Researcher: The binder covers a mostly helical surface where hydrophobic side chains lie beside lysine and arginine. The target is a putative PIN family toxin from a bacterial toxin-antitoxin system.

Target sequence: MHKVVLDSTVLVSAFLAKAGVSAELLHKAKDGGFDMCLAEEILEEVQRALLQYQKIRKRYHYTDQAVIQFVQNLKIVAHIITGLPSIEVVNSDPNDNMVVACALKAQADFIVTRDNDLLSLENYEDIKVVTPENFMGILRGDKHKPSF

Starting minibinder, 85 residues: RTIEESLREVLVQIAALFAAVGDPEVSVPDLYGQLDATEDMYEAPVMEAAARGEENRPGVVALMDEIDELLDRLQALIDERHARQ

Structure prediction before any mutation:
């Protein structure tokens, strides 16, 4: 069973685009396809982005209560990681460093992200950094050939 | 990497998706999948711009407004093609 950290952008995308790869990943996590590990700090960023970033709110239509419920549902599905180490792996980006810290504390196998700074790490201390599409292919390839 | 650079990469993907919509050999499910991936790709620099306090810079605003309009057009075009099937 893979231990996986999803960054806040992937979680936000899953909320906004119900038919996308990110949303499918959350369905896989809920069904036990992998162990989703999240820190409270990641969930706070998801909530902040969806409640406070005006560009997102203007483009997408959702209620504050839907956001609160989404975050509560994530807490039910995920293994919540606490006591994150203070690290600076990605220069001057506290959100990216928090994701890496969560993955280190969880002993995660993967970080799933679209952030190019995180993706440029490729592999950090045996944690592979991949896109949602690449990770979905890995999940399907555990029983069959990987998708590209 | 600048916010503008990331947004321009989204525009490149949008151009490719417009071409795919015009290709009858690309299936409607594939088109919706590509649109979803493009919207996911767009959301990251939007969140980063807000985190950097750059979301109101005129160059950033102009690119985001263009991308919003093009994504809406792509959605409508894919929906029209879907309705014909």
């Amino acid at each position: 069973m893979h231990k996986v950290v999803l960054d806040s952008t992937v979680l936000v995308s899953a909320f906004l685009a119900k038919a996308g790869v990110s949303a499918e990943l959350l369905h896989k996590a809920k069904d036990g396809g992998f162990d989703m590990c999240l820190a409270e700090e990641i969930l706070e960023e998801v909530q902040r982005a969806l409640l406070q970033y005006q560009k997102i709110r203007k483009r997408y239509h959702y209620t504050d209560q839907a956001v609160i419920q989404f975050v509560q549902n994530l807490k039910i599905v995920a293994h919540i990681i606490t006591g994150l180490p203070s690290i600076e792996v990605v220069n001057s980006d506290p959100n990216d460093n928090m994701v890496v810290a969560c993955a280190l504390k969880a002993q995660a196998d993967f970080i799933v992200t679209r952030d190019n700074d995180l993706l440029s790490l490729e592999n950090y201390e045996d944690i592979k950094v991949v896109t949602p599409e690449n990770f979905m292919g890995i999940l399907r390839g555990d029983k069959h050939k990987p998708s590209f | 990497r600048t916010i503008e650079e990331s947004l321009r990469e989204v525009l490149v993907q949008i151009a490719a998706l417009f071409a795919a919509v015009g290709d009858p050999e690309v299936s409607v499910p594939d088109l919706y999948g590509q649109l979803d991936a493009t919207e996911d790709m767009y959301e990251a620099p939007v969140m980063e711009a807000a985190a950097r306090g750059e979301e109101n810079r005129p160059g950033v605003v102009a690119l985001m407004d263009e991308i919003d309009e093009l994504l809406d057009r792509l959605q409508a075009l894919i929906d029209e093609r879907h309705a014909r099937q």

Modeller: Binder helix 2 lies across target T9, V12, S13 and L16, while helix 3 meets target K55 and R59. The structures are predictions, and every change in binding is a computational model's judgment of them, not a measurement.

Researcher: The start is our first baseline. What do M41H and A51L do to it?

Modeller: The pair is predicted to be damaging. On helix 2, M41 only grazes target R114, and A51 target Y53. The mutant cannot be placed reliably, so contacts offer no explanation.

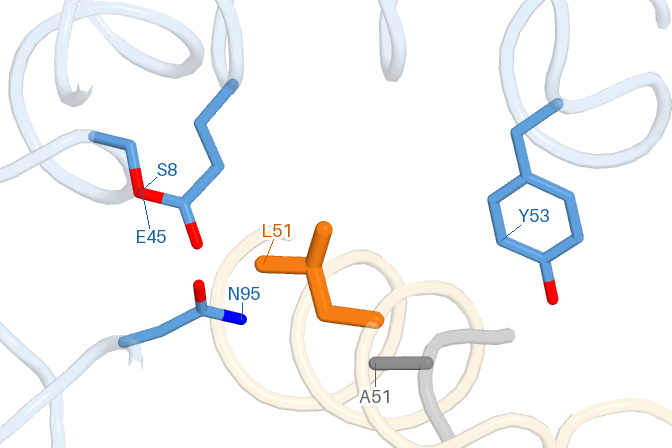
A51L near target E45, Y53 and N95, with the old side chain gray, the new one orange and target residues blue. Only one of the repeated predictions is pictured each time, with dashes for its possible hydrogen bonds; the description keeps to bonds found in a majority of the models.

Researcher: What about Y42F on helix 2 with M64H on helix 3?

Modeller: That design is less likely to bind, by the model. Y42 skims target K55 and R59, and M64 rests against K55. Histidine may suit lysine's hydrocarbon stem less well, but the new arrangement is uncertain and either mutation could be responsible.

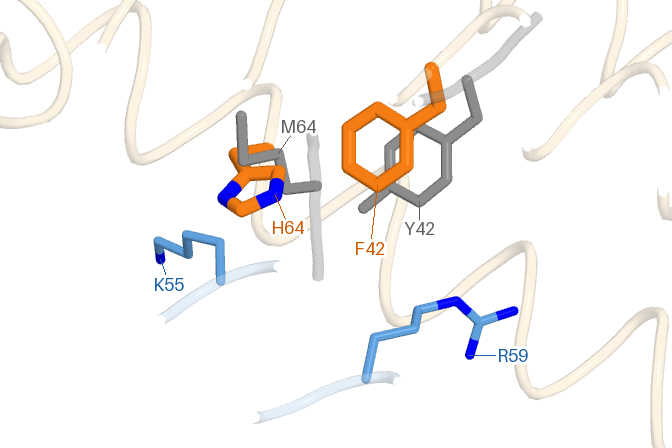
M64H and Y42F beside target K55 and R59.

Researcher: And D40Q with M47L, both on helix 2?

Modeller: Together they are predicted to be damaging. D40 hydrogen-bonds to target S13 and forms a salt bridge with R114, while M47 nestles among target S8, T9, V12, A49 and Y53. Both sites change at once, and there is no trustworthy mutant complex to interpret.

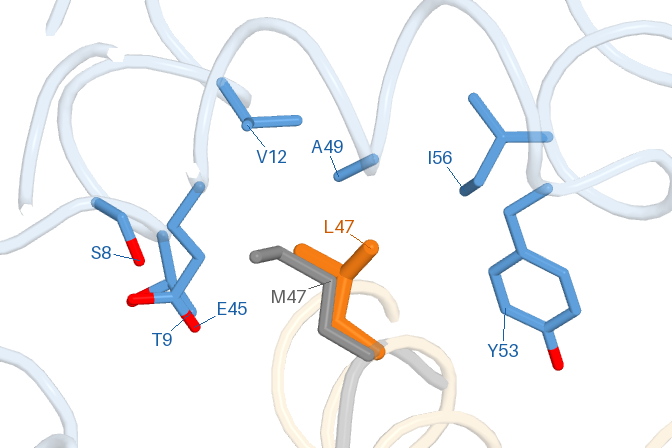
M47L among target T9, V12, A49 and Y53.

Researcher: How does E43L fare?

Modeller: It is far more likely to bind, by the model, and becomes the baseline. The helix 2 glutamate hydrogen-bonds to target S13 and Y60. Leucine gives up those bonds, keeps the packing against S13 and L16, and adds target T9, V12 and I56. I infer that this largely nonpolar patch prefers hydrocarbon to a charge that must shed water to fit.

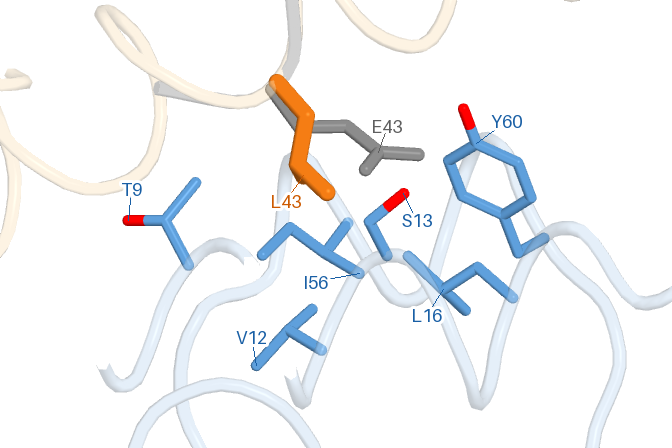
E43L with target V12, S13, L16, I56 and Y60.

Researcher: With L43 in place, what follows from M47Q and D72Y?

Modeller: They are predicted to be severely damaging. Glutamine occupies roughly methionine's site but brings a polar amide beside target V12 and A49. On helix 3, D72 loses its salt bridge to target R59, and tyrosine finds no lasting partner. Either could matter.

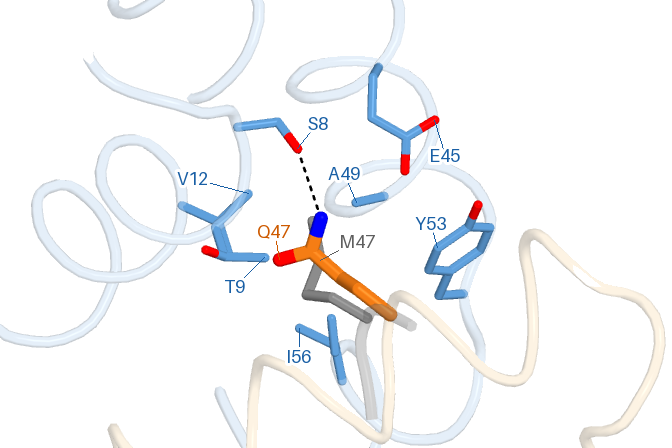
M47Q amid target T9, V12, A49 and Y53.

Researcher: What about D40N with V46I?

Modeller: These are predicted to be tolerated, with no clear gain, so the baseline stays. Asparagine keeps the hydrogen bond to target S13 without the R114 salt bridge. Isoleucine, further along helix 2, reaches target I56 as well as K55. The bridge may be dispensable, unless the added packing compensates.

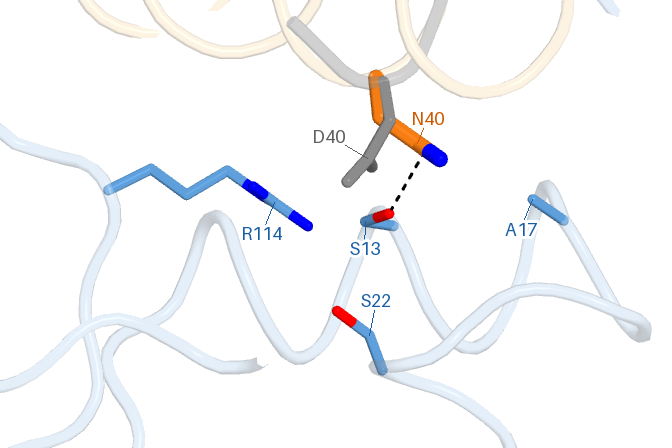
D40N near target S13 and R114.

Researcher: And M47E alone?

Modeller: Binding becomes less likely, by the model. Glutamate gains a hydrogen bond to the backbone of target T9 but sits near the negative target E45. Binder L43 and V46 also lose packing. Repulsion and a looser fit probably outweigh the new bond.

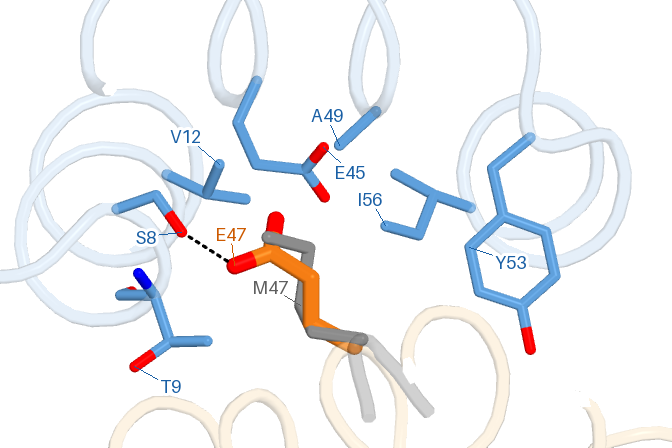
M47E beside target T9, V12, E45 and A49.

Researcher: What does D68Q do on helix 3?

Modeller: It is predicted to be neutral and is not carried forward. Aspartate's salt bridges to target K55 and R59 give way to packing and a backbone hydrogen bond with R59, apparently an even exchange.

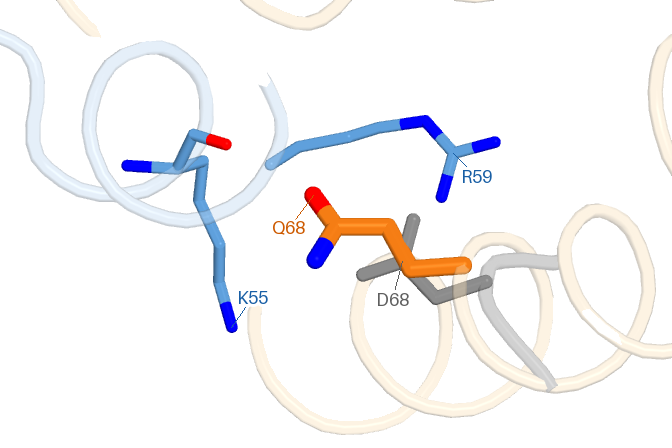
D68Q with target K55 and R59.

Researcher: How about M47I?

Modeller: This variant is less likely to bind, by the model. Isoleucine still touches target T9, V12 and A49 but swaps S8 for E45, and binder L43 loses contact with V12. Hydrophobicity alone seems insufficient: methionine's flexible, unbranched chain may fit where a branched one struggles.

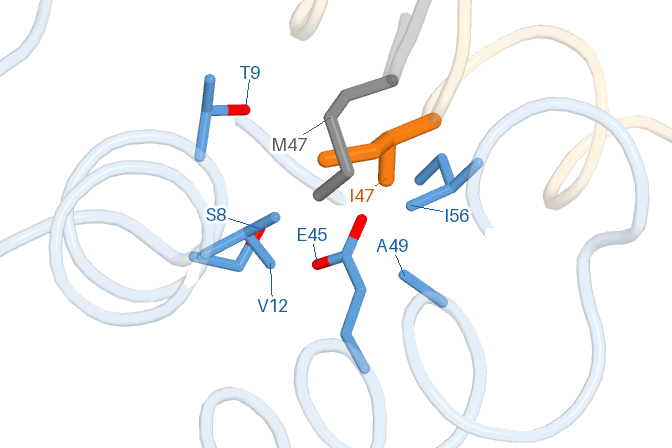
M47I among target S8, T9, V12, E45 and A49.

Researcher: What happens with D68A and L71F?

Modeller: This helix 3 pair is predicted to be damaging. Alanine forfeits the salt bridges to target K55 and R59, while phenylalanine lies against R59 as leucine does. Unlike glutamine, alanine offers little in return, a plausible cause, though the round doesn't separate the mutations.

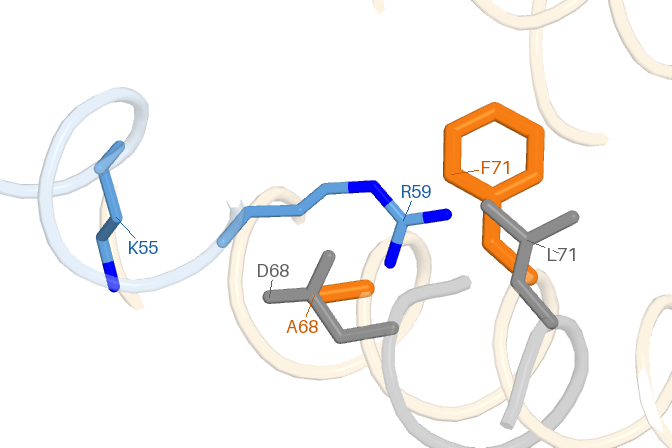
D68A and L71F beside target K55 and R59.

Researcher: And M41N with A44V?

Modeller: The combination is predicted to be advantageous, and both join L43 in the baseline. A44 only brushes target T9 and R114, whereas valine presses against R114 and D115. Position 41 goes from no stable contact to a glancing one with R114. Valine may fill a gap beneath helix 2, but the credit belongs to the pair.

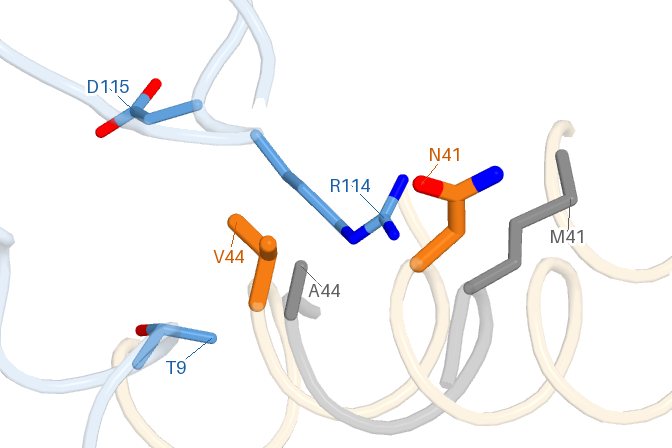
A44V and M41N near target T9, R114 and D115.

Researcher: From there, what do L43S and D68Y give?

Modeller: A design far less likely to bind, by the model. They remove the leucine lying against target S13, L16 and I56 and the aspartate pairing with K55 and R59. No dependable complex emerges, so lost packing and lost charge pairing are only possible explanations.

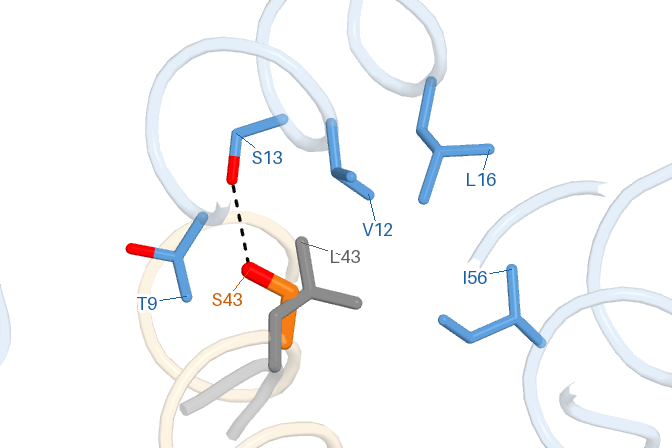
L43S with target S13, L16 and I56.

Researcher: What about P29D?

Modeller: It is predicted to be tolerated, leaving the baseline as it is. Neither residue holds a contact with the target from this part of helix 2, which fits the lack of change.

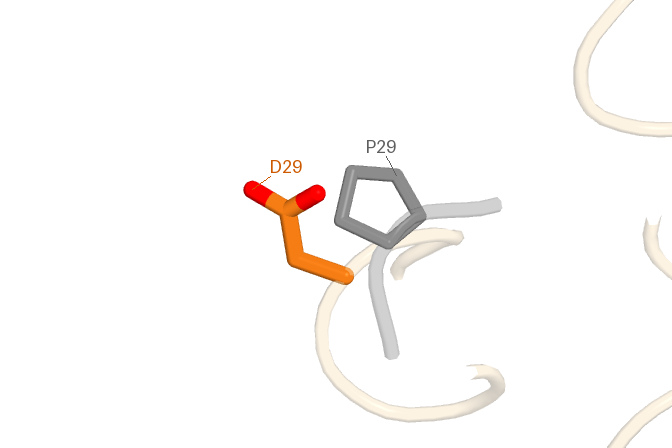
P29D, with no target residue near enough to draw.

Researcher: How does L43Y compare?

Modeller: The mutation is predicted to be very damaging. Tyrosine keeps target I56 and hydrogen-bonds to Y60 but leaves S13 and L16, and binder D68 loses its bridge to target R59. The ring is probably too bulky for the space leucine fills.

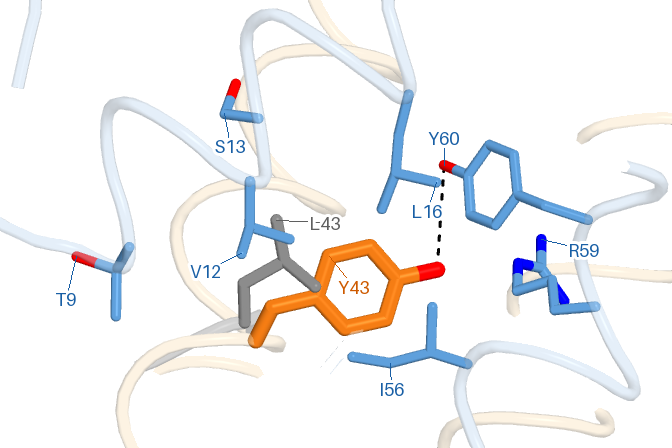
L43Y near target S13, L16, I56 and Y60.

Researcher: And M47Y?

Modeller: By the model, binding is much less likely. Tyrosine leaves methionine's pocket for target K55, I56, R59 and Y60. The binder shifts, and its D40 loses the hydrogen bond to target S13. The pocket seemingly cannot house a large, rigid ring.

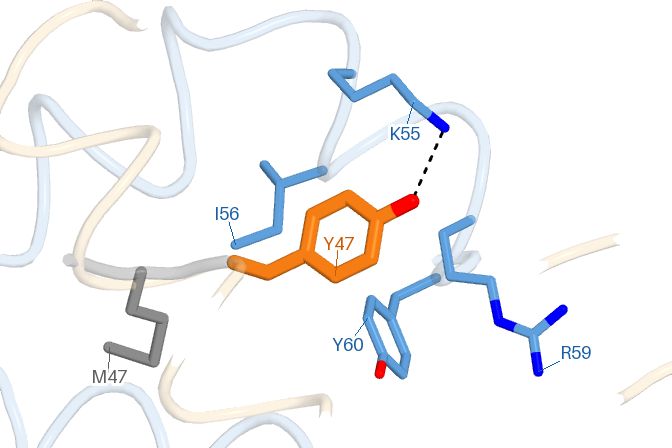
M47Y by target K55, I56, R59 and Y60, with the old binder overlaid on the new pose.

Researcher: What does A51L do by itself?

Modeller: It is predicted to be strongly damaging. Alanine lightly touches target E45, Y53 and N95, and leucine just as lightly touches E45, R48 and N95. These contacts don't explain so large an effect.

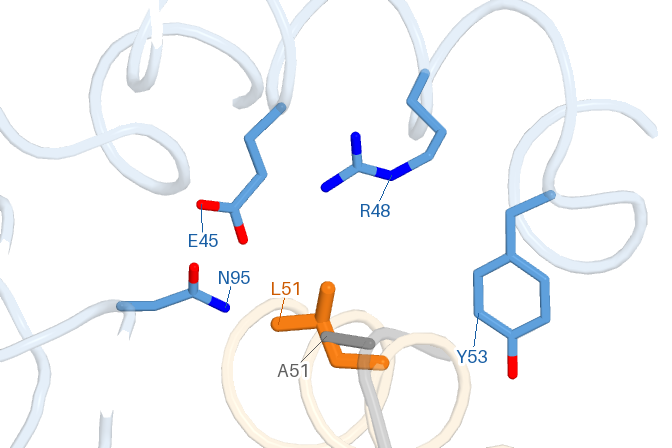
A51L beside target E45, R48, Y53 and N95.

Researcher: And D40G?

Modeller: That is predicted to be highly advantageous, and it enters the baseline. Glycine surrenders the hydrogen bond to target S13 and the salt bridge to R114, scarcely touching either. Nearby, binder D36 gains packing against target G20 and a hydrogen bond to the backbone of V21, despite nearing the negative E133. Removing the side chain may let helix 2 settle better, which asparagine, about aspartate's size, would not allow.

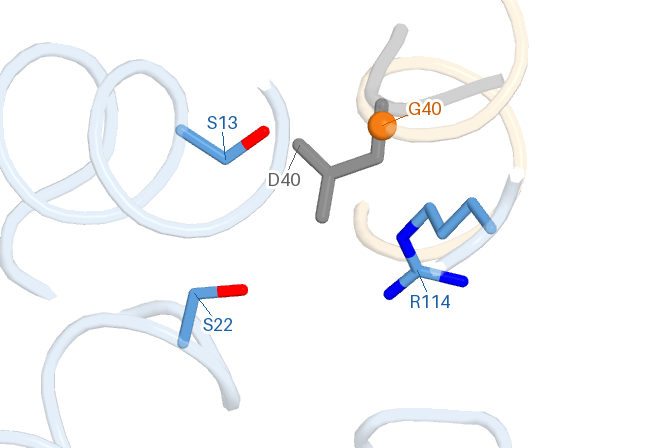
D40G near target S13, S22 and R114.

Researcher: Which design ranks highest overall?

Modeller: The one carrying D40G, M41N, E43L and A44V, which is far more likely to bind than the start, by the model, and has a confidently predicted interface.

Its sequence: RTIEESLREVLVQIAALFAAVGDPEVSVPDLYGQLDATEGNYLVPVMEAAARGEENRPGVVALMDEIDELLDRLQALIDERHARQ

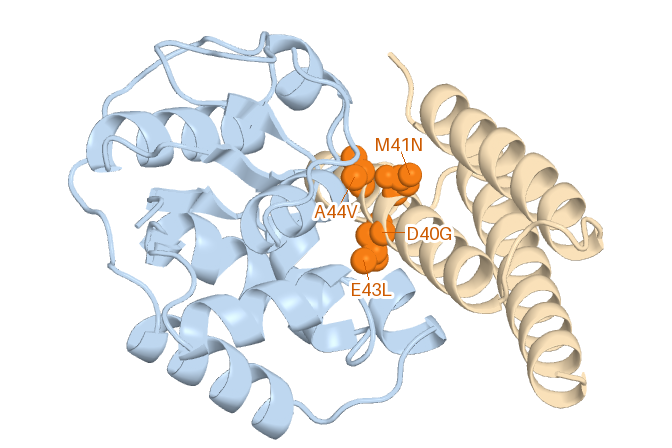
The whole complex, target pale blue and binder pale orange, with orange spheres marking side chains that differ from the start.

Researcher: So what does this target want from a binder?

Modeller: The predictions favor a closely fitted hydrophobic face on helix 2: leucine at 43 against target S13, L16 and I56, and methionine at 47 among target S8, T9, V12, A49 and Y53, with binder V46 and A50 alongside. They favor glycine at 40, alanine at 51, and valine at 44 paired with asparagine at 41.

At the edge, binder E39, D68 and D72 supply negative charge to target R59, with D68 also reaching K55, though glutamine is tolerated at 68. Binder M64 and L71 add nonpolar packing against those same basic residues.

The predictions argue against glutamate or tyrosine at 43 or 47, isoleucine at 47 and leucine at 51. At the center of this interface, fit appears to count for more than an extra hydrogen bond.